The target is a 2OG-Fe(II) oxygenase from Leptolyngbya.

Target sequence: MKLAARYVQIDNWLSVEEHRHLLNYVSQQQPNFEPADMPFEGAVHRKAWVLFSFPEFSSLVEARIQAIFPDILAQLSLPSFEISQIEAQLTAHNDGNYYKIHTDNGIYHKSFESKVKTRLLTYVYYFHNEPKAFSGGELRLYDSTIVDNLYCYADSFQSIEPRNNRMIFFLSRQFHEVMPVSCSSQAFADSRFTINGWIHGLRPKSSPHRALSVRAGLKIGAPGGEVS

Starting nanobody: QVQLVESGGGLVQAGGSLRLSCAASGRFLGDDSVGWFRQAPGKERDIVAAIIVAFGSTYYADSVKGRFTISRDNAKNTVYLQMNSLKPEDTAVYYCNADYVDENVRAMVDSWGQGTQVTVSS

The two are predicted to dock like this:
Amino acid sequence: MKLAARYVQIDNWLSVEEHRHLLNYVSQQQPNFEPADMPFEGAVHRKAWVLFSFPEFSSLVEARIQAIFPDILAQLSLPSFEISQIEAQLTAHNDGNYYKIHTDNGIYHKSFESKVKTRLLTYVYYFHNEPKAFSGGELRLYDSTIVDNLYCYADSFQSIEPRNNRMIFFLSRQFHEVMPVSCSSQAFADSRFTINGWIHGLRPKSSPHRALSVRAGLKIGAPGGEVS
Amino acid sequence: QVQLVESGGGLVQAGGSLRLSCAASGRFLGDDSVGWFRQAPGKERDIVAAIIVAFGSTYYADSVKGRFTISRDNAKNTVYLQMNSLKPEDTAVYYCNADYVDENVRAMVDSWGQGTQVTVSS
Repeated sequence: MKLAARYVQIDNWLSVEEHRHLLNYVSQQQPNFEPADMPFEGAVHRKAWVLFSFPEFSSLVEARIQAIFPDILAQLSLPSFEISQIEAQLTAHNDGNYYKIHTDNGIYHKSFESKVKTRLLTYVYYFHNEPKAFSGGELRLYDSTIVDNLYCYADSFQSIEPRNNRMIFFLSRQFHEVMPVSCSSQAFADSRFTINGWIHGLRPKSSPHRALSVRAGLKIGAPGGEVS
Repeated sequence: QVQLVESGGGLVQAGGSLRLSCAASGRFLGDDSVGWFRQAPGKERDIVAAIIVAFGSTYYADSVKGRFTISRDNAKNTVYLQMNSLKPEDTAVYYCNADYVDENVRAMVDSWGQGTQVTVSS
């Protein structure tokens, strides 16, 4: 049985003024971006630059997410849950940058101290300077299937363009990747920028998703161990 | 599928040091999130330290910060846990874990080693 990938798309997420202010802010923050692949010498899974602290705009995005959260859940056909945390990164993808296929809800992607907090939704807000000076960088959001009680990604996927001023929401358990970016100028101002992150909820002891997925991803139900 | 084999456990006096090794075969670990977990008798298996690819960072449980160091040698396809200033409370079976997308199965998988015993005497 194949389950189609689902997402919520909202275009024109920020006002024209907010969008322009964000782009000016990001240009001023260039020296503070760090490689996402540090400290993993030789790692090739993800290549990007990340700004971890941007309080003016992380607060803006968080507040707007909270204001529309019931509508996001309804469009995804999800039951109501209380947000326990919203994570945010400001990411730049320039020439040759990418993120190989993954999910966002693995054993290493939750609060280790709580054991009950988990990433439930992923959000990505796309923005860039005009005219667009990069190509690629599509988000592939894979359909899923269950094979021998294992949650797998299918061959089919939705391809989401990184259009300016676009916000998307999808389930953190969904397989996805960022296709390589081409940016011939290599100028930072010509990058594919995102504010992206994760909305946490509290995992109930008998989560419907966990019960239905059984061994989906194998990350949560590791043999001989509890979810850490 | 990756096979993980832990080694370097044993009996040590409190205040001593041990270095655990997790040798991998069948898959290069350099692209994976990897970690050390431990399970004391009658306790749950808990995270000790991890290299988390998605965050580009390392994690340490509060009980081991400043004493333990996780590292990776990609040339040897091996993950290490350097354990210094050991305490009796560190006595446990230590497990290595790797977390990755398996392209043949088309799924996220967790692979666990068999575990290695660390016993810290007072």

All structures and outcomes below are computational predictions, and none has been measured in the lab.

The first step makes two replacements in the nanobody, Y59I in CDR2 and V101F in CDR3. Y59 rests against target F112, and V101 against target I101 and Y153. The variant is a far poorer predicted binder, with no reliable placement on the target. Phenylalanine may be too bulky at 101, though either replacement could be responsible.

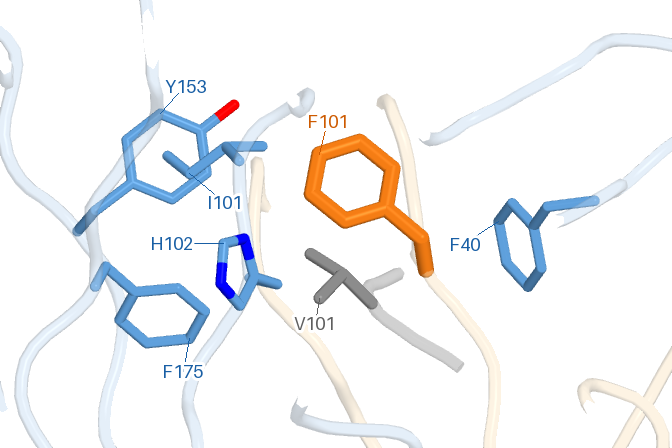
V101F near target I101, Y153 and F175, with the old side chain gray, the new one orange and target residues blue. Throughout, dashed lines are the polar contacts of just the one model drawn; some don't hold up in repeat predictions, and the text doesn't count them.

Next come V34T and G35S in CDR1, with A107Q in CDR3. V34 grazes target Y108, G35 hydrogen-bonds to that tyrosine through its backbone, and A107 touches target L150 and C152. Predicted affinity is lower. The binding geometry is uncertain, but the small residues at 35 and 107 may have little room to grow.

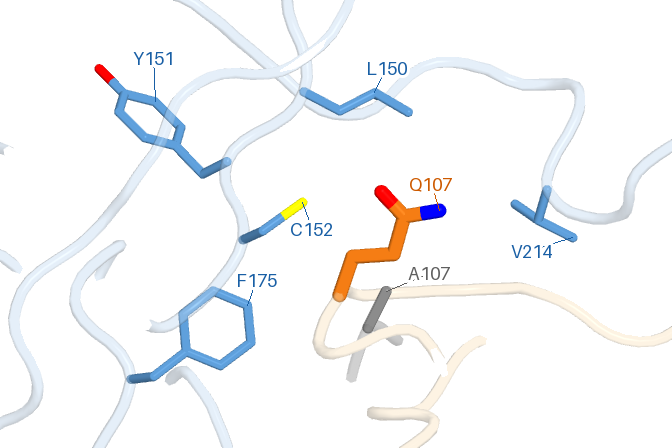
A107Q beside target L150, Y151 and C152.

The third step combines V53F, N97F and R106D. V53, in CDR2, touches target H45. In CDR3, N97 hydrogen-bonds to target Y108, while R106 bonds to the backbone of target Y153 and A154 and forms a salt bridge with D155. This design scores far below the parent sequence and has no dependable bound structure. One plausible cost is charge reversal, since an aspartate at 106 would repel target D155.

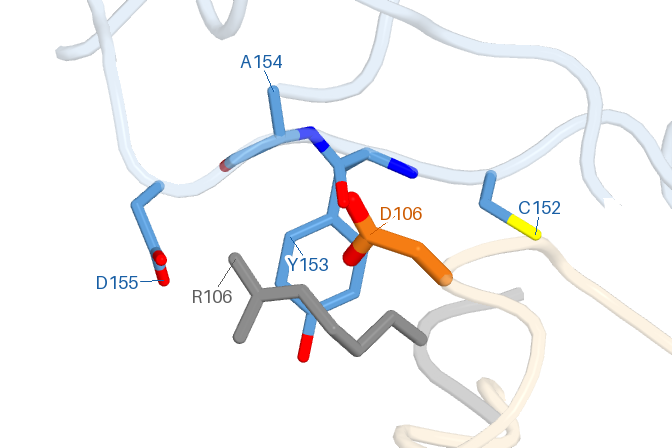
R106D, overlaid on the parent's pose, near target Y153 and D155.

Y59R is then tried alone, changing the tyrosine that lies against target F112. It is predicted to bind better and becomes the parent sequence. Arginine keeps the F112 contact, while the nanobody shifts and its N74 loses a hydrogen bond to target E41. A long, charged side chain can suit an aromatic neighbor, but the contacts do not clearly explain the gain.

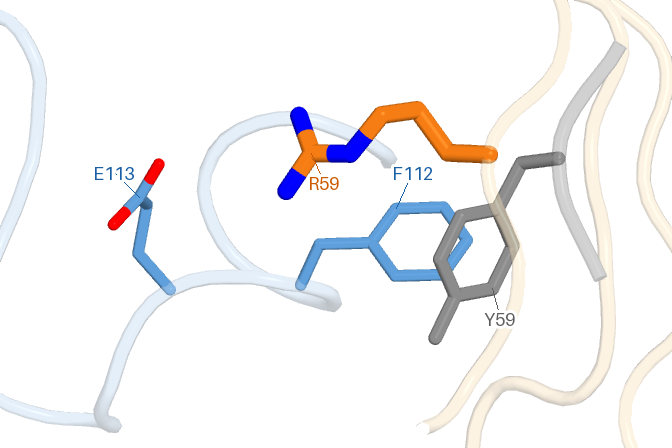
Y59R beside target F112 and E113.

On this background come A50Y, A98L and V101D. A50, in CDR2, sits against target Y108, A98 has no consistent partner, and V101 now touches target I101 and F175. The variant underperforms badly in silico, and its contacts cannot be assigned. Tyrosine could crowd target Y108, and aspartate would bring charge into a greasy patch.

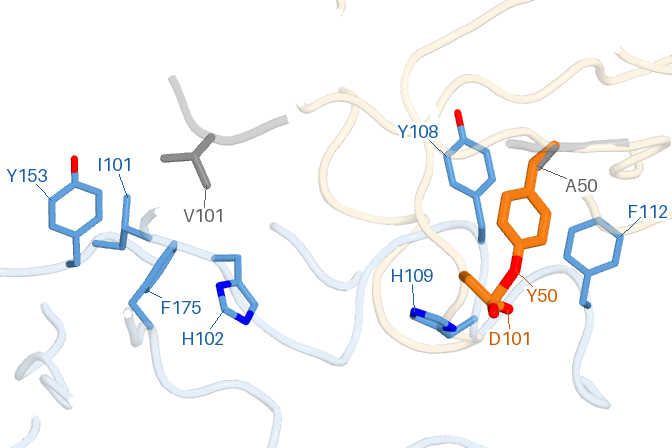
V101D and A50Y, overlaid on the parent's pose, with target I101, Y108 and F175.

R59G and V101R change the residues that meet target F112 and the target I101/F175 patch, respectively. Predicted affinity is much lower, with no trustworthy complex. Glycine has no side chain to offer F112, and arginine probably fits poorly where a compact, nonpolar valine sat.

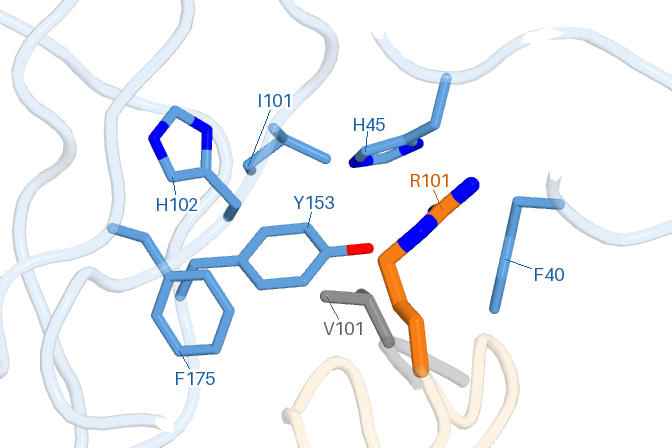
V101R among target I101, H102, Y153 and F175.

The following step pairs R59G with G30V, at a CDR1 position that has no regular target contact. It also scores far below the parent sequence, leaving the binding mode unresolved. The shared loss of R59 against target F112 is a likely cause, although valine at 30 could separately distort its loop.

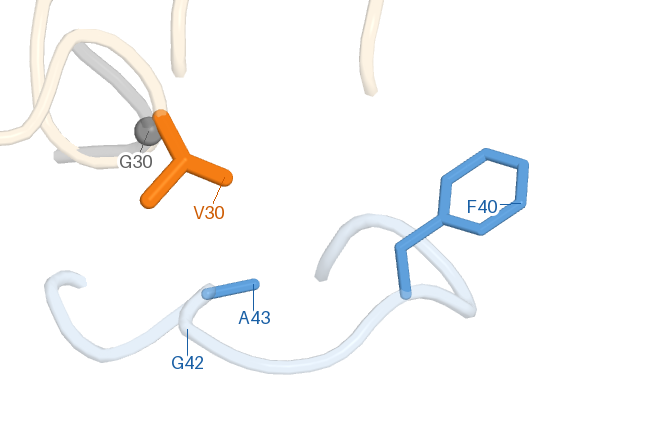
G30V near target F40, G42 and A43.

G35Q, A50L and R106P arrive together. G35 and A50 both meet target Y108, and R106 pairs with the backbone of target Y153 and the charge of D155. The result is predicted to bind much worse and cannot be placed with confidence. Larger residues may fill the space Y108 needs, while proline lacks both a backbone NH and a positive charge.

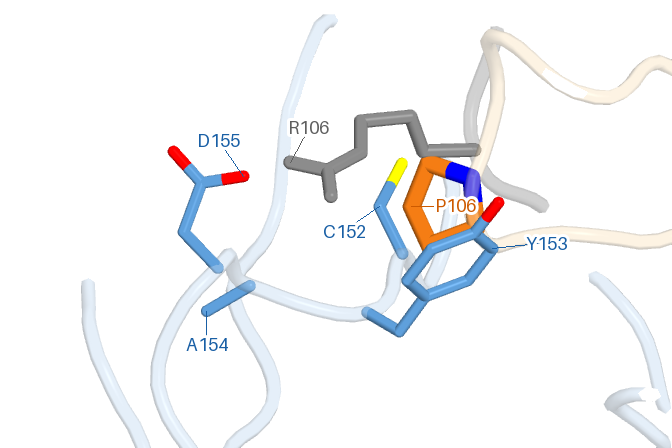
R106P, overlaid on the parent's pose, beside target Y153, A154 and D155.

R59D and N97E put acids at the positions contacting target F112 and Y108. This is a far poorer predicted binder. In a shifted complex, D59 still touches F112, but E97 trades the hydrogen bonds to Y108 for a salt bridge with target K110. The new ion pair apparently does not make up for what is lost.

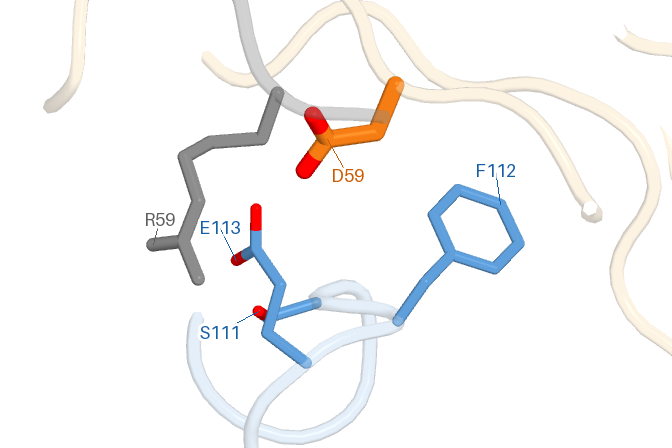
R59D near target S111, F112 and E113.

Next are S33D in CDR1 and F55Y in CDR2. S33 lies against target Y108, while F55 only brushes target F52, Q89, H109, R119 and W198. The pair outperforms the parent sequence in silico, and both replacements are kept. The nanobody repositions, with D33 still against Y108. Y55 settles against target Q89, H109 and W198 and hydrogen-bonds to R119, suggesting that the added hydroxyl secures a loose ring, though D33 may also contribute.

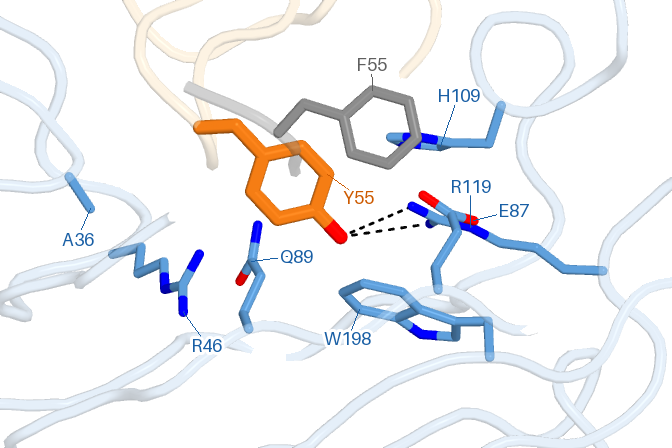
F55Y among target Q89, H109, R119 and W198.

G56F and R59F follow, both in CDR2. G56 shares a backbone hydrogen bond with target A36, and R59 by now bonds to the backbone of target Y108 and K110 as well as touching F112. Predicted affinity is far lower. The complex rearranges, with F56 against target A36 and F52, and F59 against target Y108 and V116. Despite some new contacts elsewhere, binder D33, G35 and F37 lose their hold on Y108. Added aromatic surface seems a poor substitute for the original hydrogen bonds and fit.

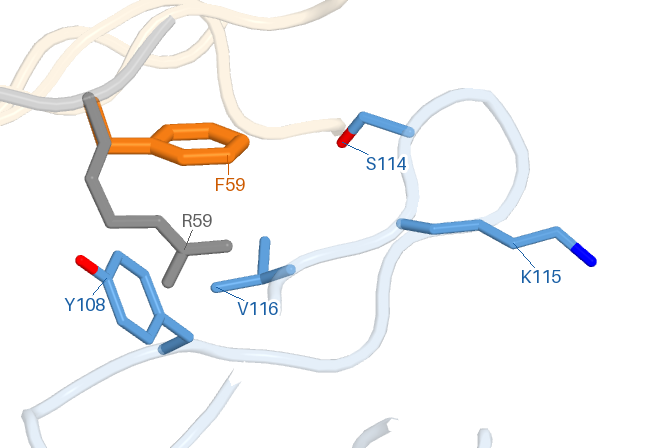
R59F near target Y108 and V116, with the parent overlaid on the new pose.

D33N and A98T alter two neighbors of target Y108, the first in firm contact and the second only glancing. The variant scores below the parent sequence. Both new residues keep those relationships, but binder I52 loses target H109, and R59 loses its bonds to the target backbone. The cost therefore looks indirect.

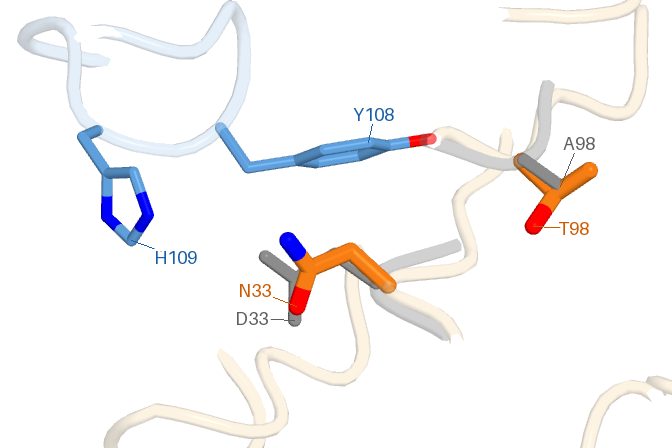
D33N and A98T with target Y108 and H109.

In CDR3, D99E is combined with M108L. D99 touches target I107 and Y108 and forms a salt bridge with R210, while M108 touches target T103, F175 and R210 and bonds to the backbone of A211. This design is a better predicted binder and becomes the parent sequence. E99 gives up the salt bridge, but contacts target G106 and Y108 and hydrogen-bonds to the I107 backbone. L108 retains only F175, and binder W112 gains target L218. Glutamate's extra reach may help, although neither replacement is tested alone.

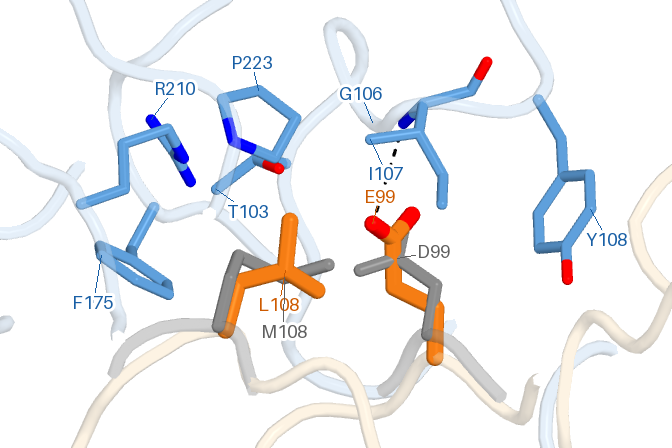
D99E and M108L near target G106, I107, Y108 and F175.

Then come S57R, N97I and R106K. S57, in CDR2, skims target M38 and F40, N97 hydrogen-bonds to target Y108, and R106 engages target Y153, A154 and D155. Predicted affinity is higher, and all three are kept. R57 reaches target F52, I97 preserves the backbone bond to Y108, and K106 retains the Y153 pairing and D155 salt bridge. Binder Y55 also gains target F52, and binder T58 and R72 gain target F40, while some CDR3 packing is lost. A closer fit around CDR2 may outweigh that loss.

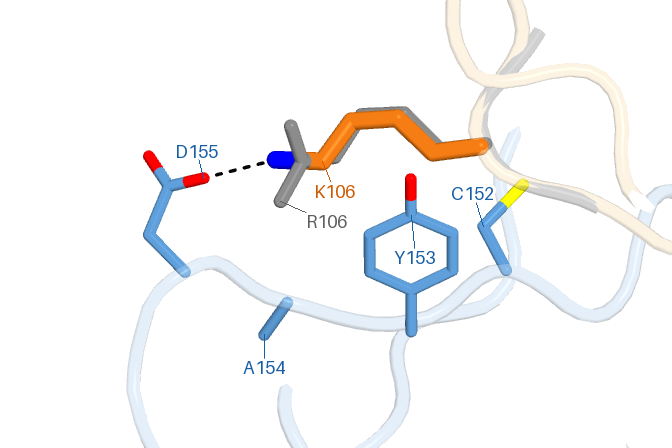
R106K beside target Y153, A154 and D155.

This is the best design overall, scoring far above the start with a confidently modelled interface. It carries S33D, F55Y, S57R, Y59R, N97I, D99E, R106K and M108L.

Final nanobody: QVQLVESGGGLVQAGGSLRLSCAASGRFLGDDDVGWFRQAPGKERDIVAAIIVAYGRTRYADSVKGRFTISRDNAKNTVYLQMNSLKPEDTAVYYCIAEYVDENVKALVDSWGQGTQVTVSS

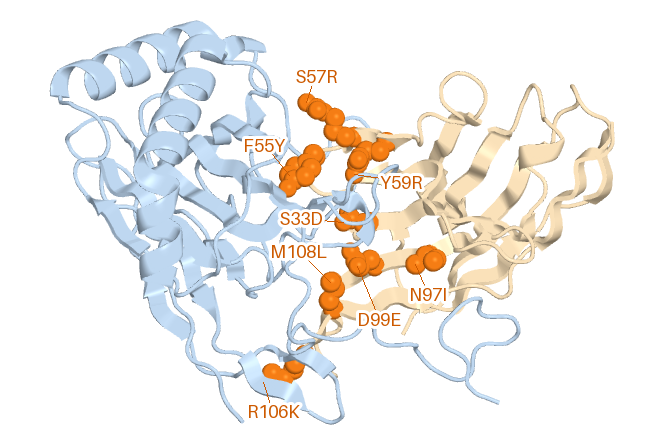
The final complex, with the target pale blue, the nanobody pale orange and side chains that differ from the start as orange spheres.

The predictions favor a binder that cradles target Y108, using small residues at 35 and 50, hydrophobic ones at 37, 47 and 52, and backbone hydrogen bonds from 35 and 97. Around that core, they favor arginine at 59 for target F112 and the nearby backbone, tyrosine at 55 for target R119, and glutamate at 99 for the backbone of target I107. Position 101 appears to need a compact hydrophobic residue, and 106 a positive one facing target D155.

Only Y59R is tested in isolation, so the other preferences are inferred from combinations and contacts. Those argue against bulk at 35, 50 or 56, charged or aromatic residues at 101, aspartate or proline at 106, glutamate or phenylalanine at 97, and giving up the arginine at 59.